User: The target is a J domain-containing protein from Emiliania huxleyi, possibly just one domain of it. Its sequence: MSQSPDLYERLQLAPSASADEVRKSYRRLALKHHPDKGGKPETFKSISEAYAVLSDTERRRMYDATGEAELA
The starting antibody Fv: VH: EVKLEESGGGLVQPGGSMKLSCAASGFTFRLQYLDWVRQSPEKGLEWVAEIGNFFNGGATNYAESVKGRFTISRDDSRSVVYLQMNNLKPEDTGIYYCTGMFLDYWGQGTTLTVSS VL: DIVLTQSPASLAVSLGQRATISCRASESSSDDGELEINWFQQKAGQPPKFLIYATSELASGVPARFSGSGSGTDFSLIIHPVEEDDTAVYFCQQDDGDPLTFGGGTKLEIK
What is the site like?

Expert: It consists of helices and adjoining loops, with many basic side chains alongside acidic and hydrophobic ones. Every structure and binding effect discussed here is computed, not measured. Binder residues are marked VH or VL, and unmarked residues are the target's. Numbering runs sequentially along each chain, not by an antibody scheme.

User: Do VH p.Leu31Val in CDR-H1 and VH p.Phe102Tyr in CDR-H3 together impair predicted binding?

Expert: Yes, predicted binding is impaired. One swap shortens a hydrophobic side chain and the other adds a hydroxyl, but neither the start nor this candidate is placed reliably on the target, so contacts cannot explain it. The start remains the current lead.

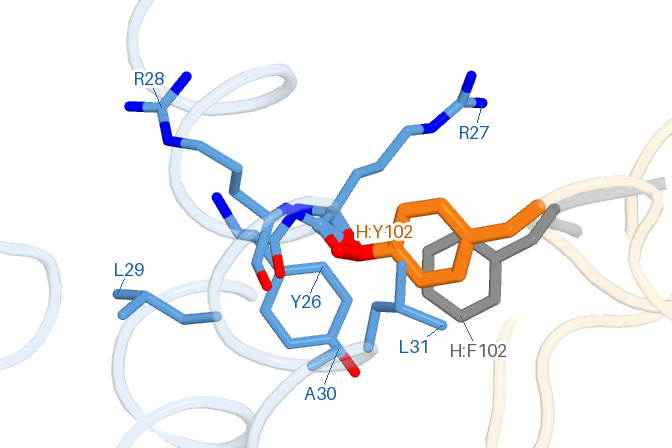
VH p.Phe102Tyr near target Tyr26 to Leu31, with the old side chain gray, the new one orange and target residues blue. The close-ups each come from a single predicted structure, whose polar contacts are dashed; the text counts only contacts that most of the models share.

User: True or false: VH p.Asp104Tyr in CDR-H3 with VL p.Glu36Asp in CDR-L1 is predicted to make a weaker binder.

Expert: False, it is predicted to be stronger, and both swaps carry forward. A credible pose now emerges. VH Tyr104 rests against Leu31, a natural partner for an aromatic ring, while VL Asp36 forms salt bridges with Lys24 and Arg28. Either swap could be responsible.

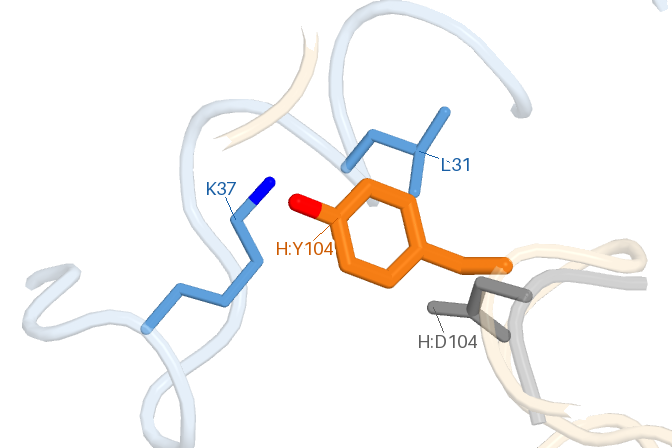
VH p.Asp104Tyr with target Leu31 and Lys37.

User: I'm worried VH p.Leu31Phe and VH p.Phe102Leu might wreck binding. Should I be?

Expert: Yes, binding is predicted to worsen, so neither stays. VH Phe31 adds Pro35 to the existing Phe44 contact, but VH Leu102 keeps only Arg27, where the ring also reached Tyr26. VH Tyr33 loses Tyr51 too. The reduced aromatic packing may outweigh the gain.

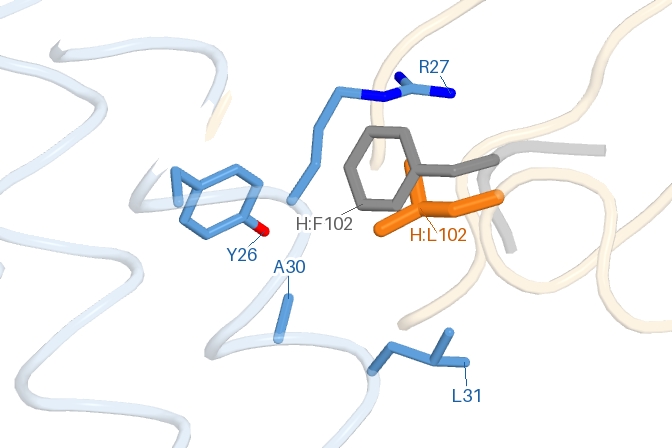
VH p.Phe102Leu with target Tyr26, Arg27, Ala30 and Leu31.

User: Would a candidate with VH p.Phe102Asp, VL p.Ser30Asn, VL p.Gly33His and VL p.Asp95Gln be predicted to bind weaker than the current lead, or stronger?

Expert: Weaker, the prediction suggests, and its pose becomes uncertain. In the lead, VH Phe102 lies against Tyr26 and Arg27, and VL Asp95 in CDR-L3 pairs with Arg27's charge. The two CDR-L1 positions make little contact. Removing the ring and that acid plausibly hurts, though the swaps cannot be separated.

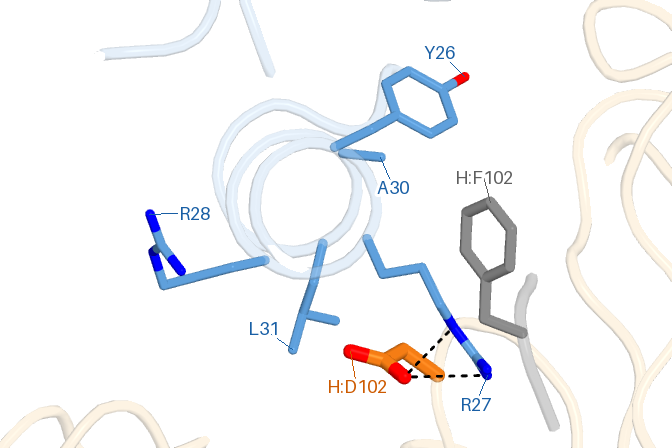
VH p.Phe102Asp with target Tyr26, Arg27, Arg28, Ala30 and Leu31.

User: Tell me whether VH p.Tyr33Ser plus VH p.Phe102Leu tends to improve or spoil predicted binding.

Expert: It tends to spoil predicted binding, leaving no dependable pose. In the lead both rings meet Tyr26, and VH Tyr33 in CDR-H1 also reaches Tyr51. Smaller side chains probably cannot cover that aromatic surface. The lead stands.

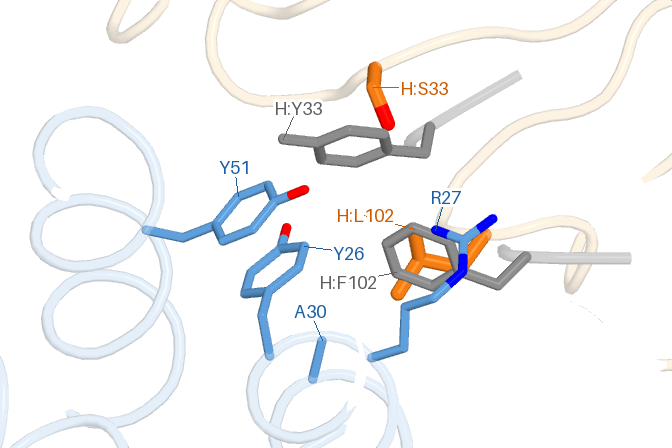
VH p.Phe102Leu and VH p.Tyr33Ser with target Tyr26, Arg27, Ala30 and Tyr51.

User: Does combining VH p.Met101His, VL p.Asp31Ser, VL p.Asp36Tyr and VL p.Asp98Glu impair predicted binding?

Expert: No, it improves predicted binding and becomes the current lead. In CDR-H3, VH Met101 lay against Leu31, His34 and Lys37. The histidine instead sits among Ala30, His34 and Phe44 and hydrogen-bonds to the Ala30 backbone, which methionine's side chain cannot do.

VL Ser31 removes a negative charge near Asp20, and the longer VL Glu98 in CDR-L3 reaches a salt bridge with Arg23. VL Tyr36 gives up its predecessor's salt bridges to lie against Arg28. VH Asn53 also gains a hydrogen bond to Ser48. No single swap can claim the improvement.

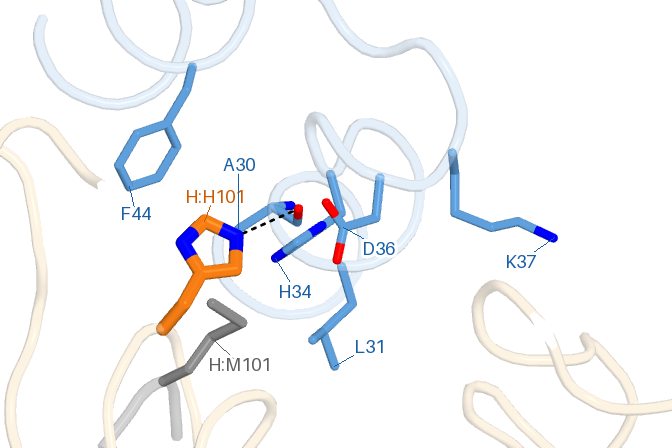
VH p.Met101His with target Ala30, Leu31, His34, Asp36, Lys37 and Phe44.

User: True or false: VH p.His101Met, VH p.Tyr104Asp, VL p.Tyr36Glu and VL p.Glu98Asp together weaken predicted binding.

Expert: True, predicted binding becomes far weaker. These reversions to starting residues shift the pose. The Ala30 hydrogen bond goes, as do VH Tyr104's contacts with Leu31 and His34 and the salt bridges from VL Glu98 to Arg23 and VH Glu50 to Arg27. The restored acids at VH 104 and VL 36 pair with Lys37 and Arg28, apparently without compensating. The lead is unchanged.

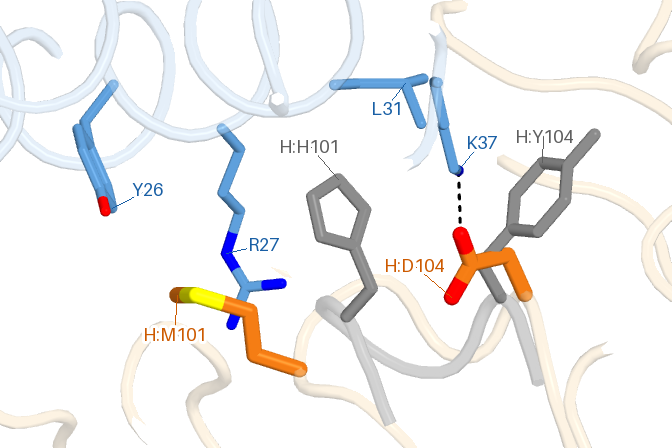
VH p.His101Met and VH p.Tyr104Asp with target Tyr26, Arg27, Leu31 and Lys37, the old binder laid onto the new pose.

User: Should I worry about VH p.Gln32Asp with VH p.Tyr33His in CDR-H1?

Expert: Yes, binding is predicted to worsen, so both are dropped. VH Gln32 only grazed Phe44, and the aspartate finds no lasting partner. VH His33 leaves Tyr26 and just brushes Arg27, while VH Asn53 loses Ser48. A smaller, more polar ring may suit Tyr26 less well.

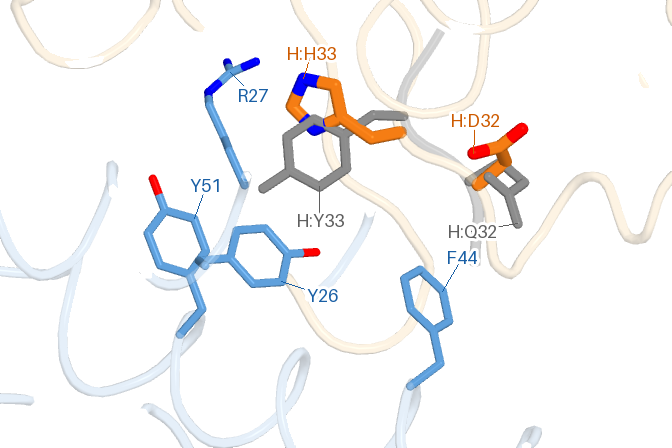
VH p.Tyr33His and VH p.Gln32Asp with target Tyr26, Arg27, Phe44 and Tyr51.

User: Would the candidate with VL p.Glu34Ile in CDR-L1 be expected to bind weaker than the current lead, or stronger?

Expert: Stronger, the prediction suggests, and it becomes the current lead. This residue's backbone hydrogen bond moves from Arg28 to Lys24, and VL Ser31 settles against Asp20. Hydrogen bonds from VH Asn53 to Tyr26 and from the VL Asp96 backbone to Arg23 disappear. The isoleucine side chain has no evident target partner, so the benefit may come indirectly, through loop shape or reduced charge in an acidic loop.

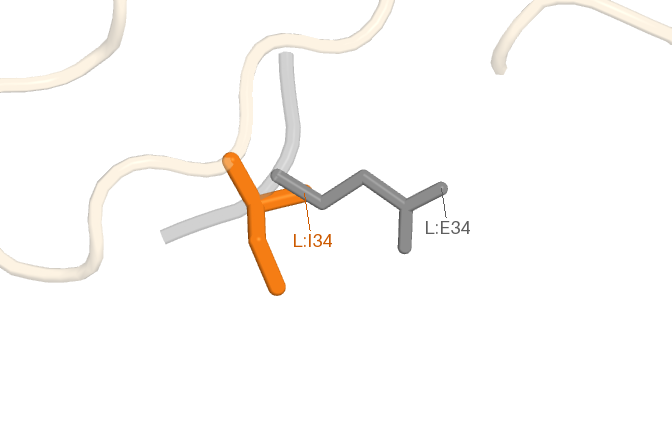
VL p.Glu34Ile, with no target residue close enough to be drawn.

User: Tell me whether VH p.Phe55Leu, VH p.His101Leu, VL p.Asp32Ala and VL p.Glu98Leu together improve or spoil predicted binding.

Expert: They spoil predicted binding badly and are discarded. The pose moves. In CDR-H2, VH Phe55 spanned Lys45, Ser48, Glu49 and Ala72, whereas leucine retains only Ser48. VH Leu101 lacks the Ala30 hydrogen bond, and the uncharged VL Ala32 and VL Leu98 forfeit salt bridges to Lys24 and Arg23. Any of these losses could contribute.

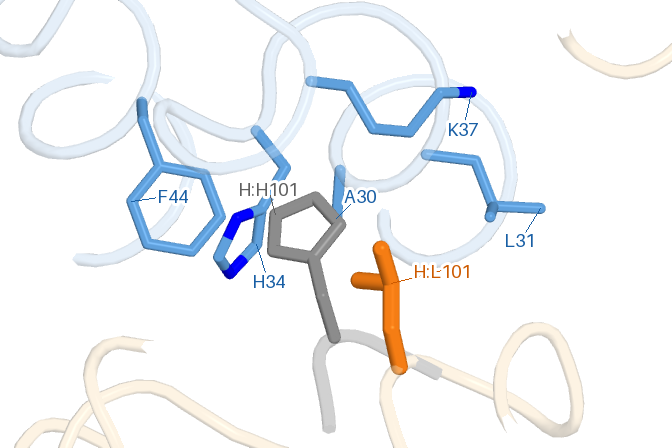
VH p.His101Leu with target Ala30, Leu31, His34, Lys37 and Phe44.

User: Does VH p.His101Leu with VL p.Tyr36Asp impair predicted binding?

Expert: Yes, severely, according to the prediction, so the lead holds. VH Leu101 leaves Ala30 and Phe44 for Leu31 and Lys37. VL Asp36 exchanges the ring's contact with Arg28 for a salt bridge to Lys24, and VL Ser29 loses its hydrogen bond to that lysine. The new charge pair seems a poor trade.

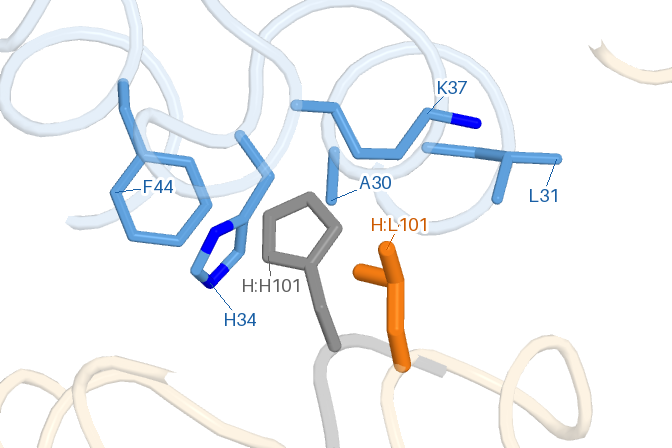
VH p.His101Leu beside target Ala30, Leu31, His34, Lys37 and Phe44.

User: True or false: VL p.Asp32Ser in CDR-L1 is predicted to make a weaker binder.

Expert: True, it is predicted to be far weaker and is not kept. The aspartate sits near the like-charged Glu21, but forms a salt bridge with Lys24, to which serine offers only a hydrogen bond. VL Asp96 takes up a bridge to Lys24, while VL Asp95 loses its Arg23 bridge and its packing against Arg27. The acid's attraction thus appears to be worth the nearby repulsion.

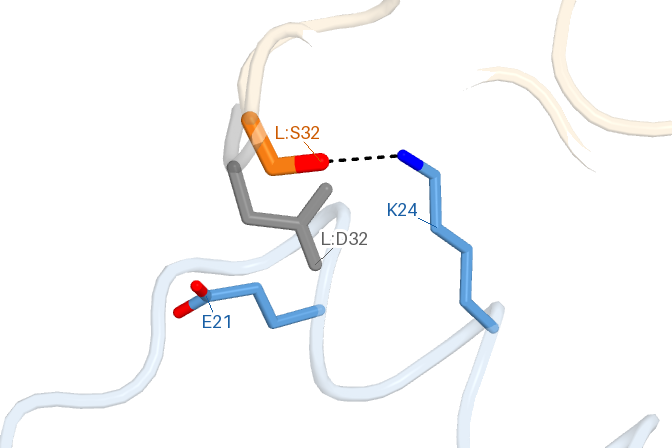
VL p.Asp32Ser with target Glu21 and Lys24.

User: I'm worried about VL p.Asp96Glu in CDR-L3. Should I be?

Expert: Yes, predicted binding worsens, so aspartate stays. Glutamate keeps the Lys24 contact, adding a salt bridge there and a backbone hydrogen bond to Arg23. However, VL Asp95 again loses its Arg23 bridge and Arg27 packing. The longer side chain may gain its contacts at its neighbour's expense.

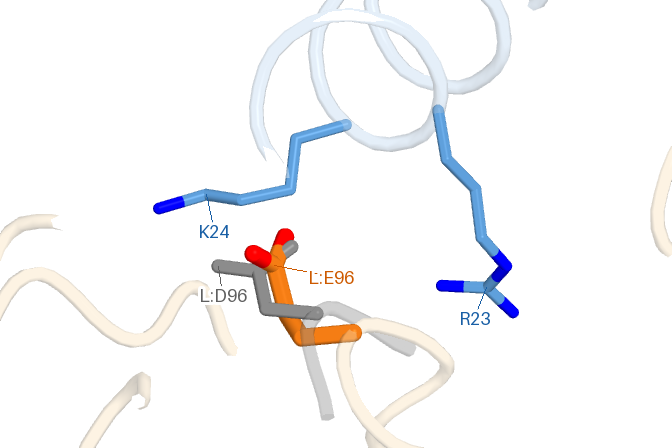
VL p.Asp96Glu with target Arg23 and Lys24.

User: Would the candidate with VH p.His101Leu alone be predicted to bind weaker than the current lead, or stronger?

Expert: It is expected to be weaker, so histidine stays. Leucine touches Leu31, His34 and Lys37, giving up Phe44 and the Ala30 hydrogen bond. VH Phe102 loses Tyr26 and VH Tyr104 loses His34, although VH Phe27 and VH Thr28 pick up Asp36. This suggests histidine both anchors CDR-H3 and positions the nearby rings.

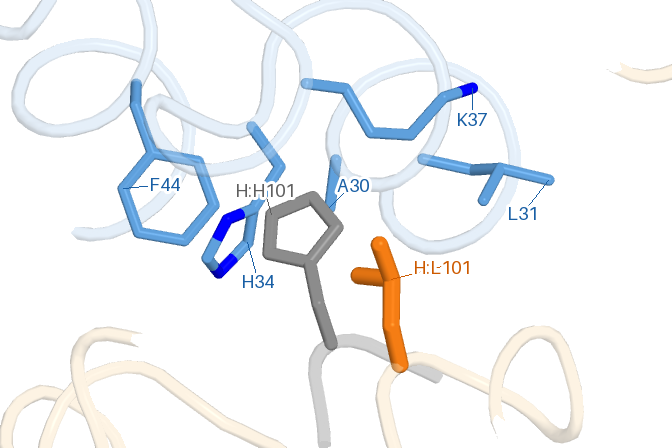
VH p.His101Leu among target Ala30, Leu31, His34, Lys37 and Phe44.

User: Tell me whether VH p.Phe55Leu, VL p.Ser31Gly, VL p.Asp96Glu and VL p.Gly97Ala together improve or spoil predicted binding.

Expert: They tend to spoil predicted binding, and none carries forward. VH Leu55 loses Lys45, VL Gly31 loosens the Asp20 contact, and VL Ala97 merely skims Arg23. VL Glu96 bridges to Arg28, but VL Asp95 suffers the same losses as with that swap alone, which may explain part of the decline.

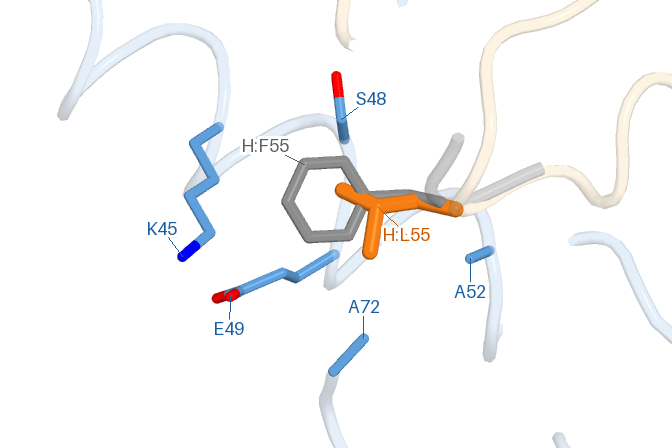
VH p.Phe55Leu with target Lys45, Ser48, Glu49, Ala52 and Ala72.

User: Does VL p.Tyr36Asp by itself impair predicted binding?

Expert: Yes, the predicted loss is large, so tyrosine stays. Aspartate forms salt bridges with Lys24 and Arg28, yet the ring's packing against Arg28 goes. So do VL Ser29's hydrogen bond to Lys24 and VL Asp95's Arg23 bridge and Arg27 packing. Although aspartate belonged to an earlier lead, a ring along the arginine seems to organize this region better.

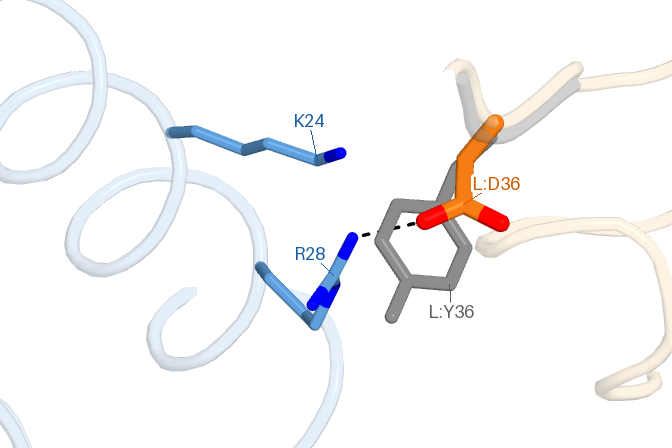
VL p.Tyr36Asp with target Lys24 and Arg28.

User: True or false: VH p.Phe55Leu with VH p.His101Leu weakens predicted binding.

Expert: True, predicted binding becomes far weaker, and the lead stands. VH Leu101 again lacks the Ala30 hydrogen bond, and VH Leu55 retains only Ser48. The drop exceeds that from VH p.His101Leu alone, suggesting that the broad phenylalanine ring matters, at least in this combination.

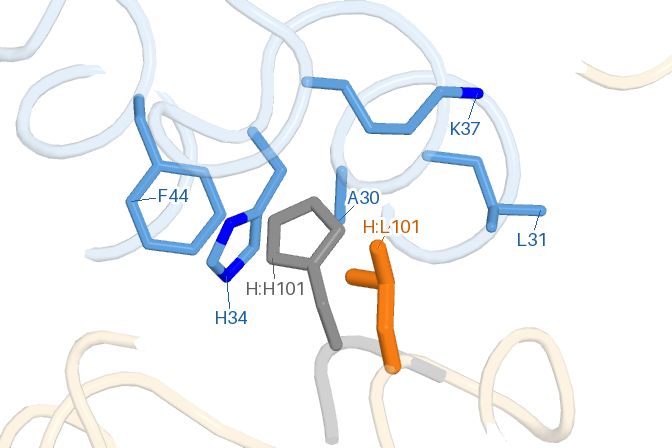
VH p.His101Leu next to target Ala30, Leu31, His34, Lys37 and Phe44.

User: Which design comes out best?

Expert: The best carries VH p.Met101His and VH p.Asp104Tyr, with VL p.Asp31Ser, VL p.Glu34Ile, VL p.Glu36Tyr and VL p.Asp98Glu. It is predicted to bind far better than the start, with moderate confidence in its interface.
Its sequence: VH: EVKLEESGGGLVQPGGSMKLSCAASGFTFRLQYLDWVRQSPEKGLEWVAEIGNFFNGGATNYAESVKGRFTISRDDSRSVVYLQMNNLKPEDTGIYYCTGHFLYYWGQGTTLTVSS VL: DIVLTQSPASLAVSLGQRATISCRASESSSSDGILYINWFQQKAGQPPKFLIYATSELASGVPARFSGSGSGTDFSLIIHPVEEDDTAVYFCQQDDGEPLTFGGGTKLEIK

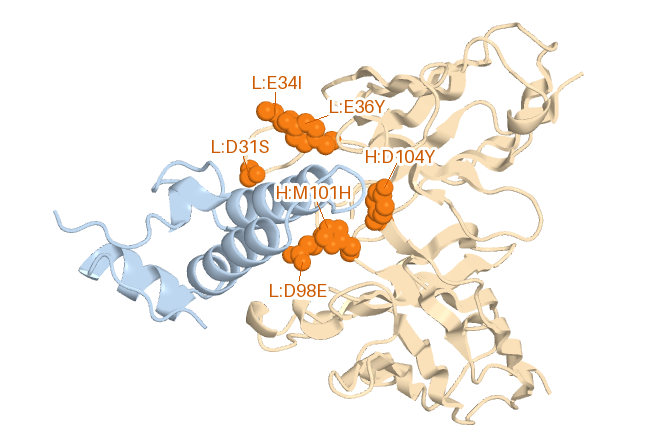
The whole final complex, with the target pale blue, the binder pale orange and side chains that differ from the start as orange spheres.

User: What does this target want from a binder?

Expert: The predictions favor rings on the VH side: VH His101 bonded to the Ala30 backbone, VH Tyr33 and VH Phe102 against Tyr26, VH Tyr104 against Leu31 and His34, and VH Phe55 across Lys45, Ser48 and Glu49. Of these, only the histidine is tested by a single swap.

Along the basic helix, they favor well-placed acids: VL Asp32 for Lys24, VL Asp95 for Arg23 and Arg27, and VL Glu98 for Arg23. They also prefer tyrosine at VL 36 against Arg28 and isoleucine over glutamate at VL 34, while the lead keeps a neutral serine at VL 31 beside Asp20.

They argue against shrinking the rings, neutralizing VL Asp32 or lengthening VL Asp96. On this target, an extra salt bridge can accompany weaker predicted binding when it costs packing or disturbs an existing pair.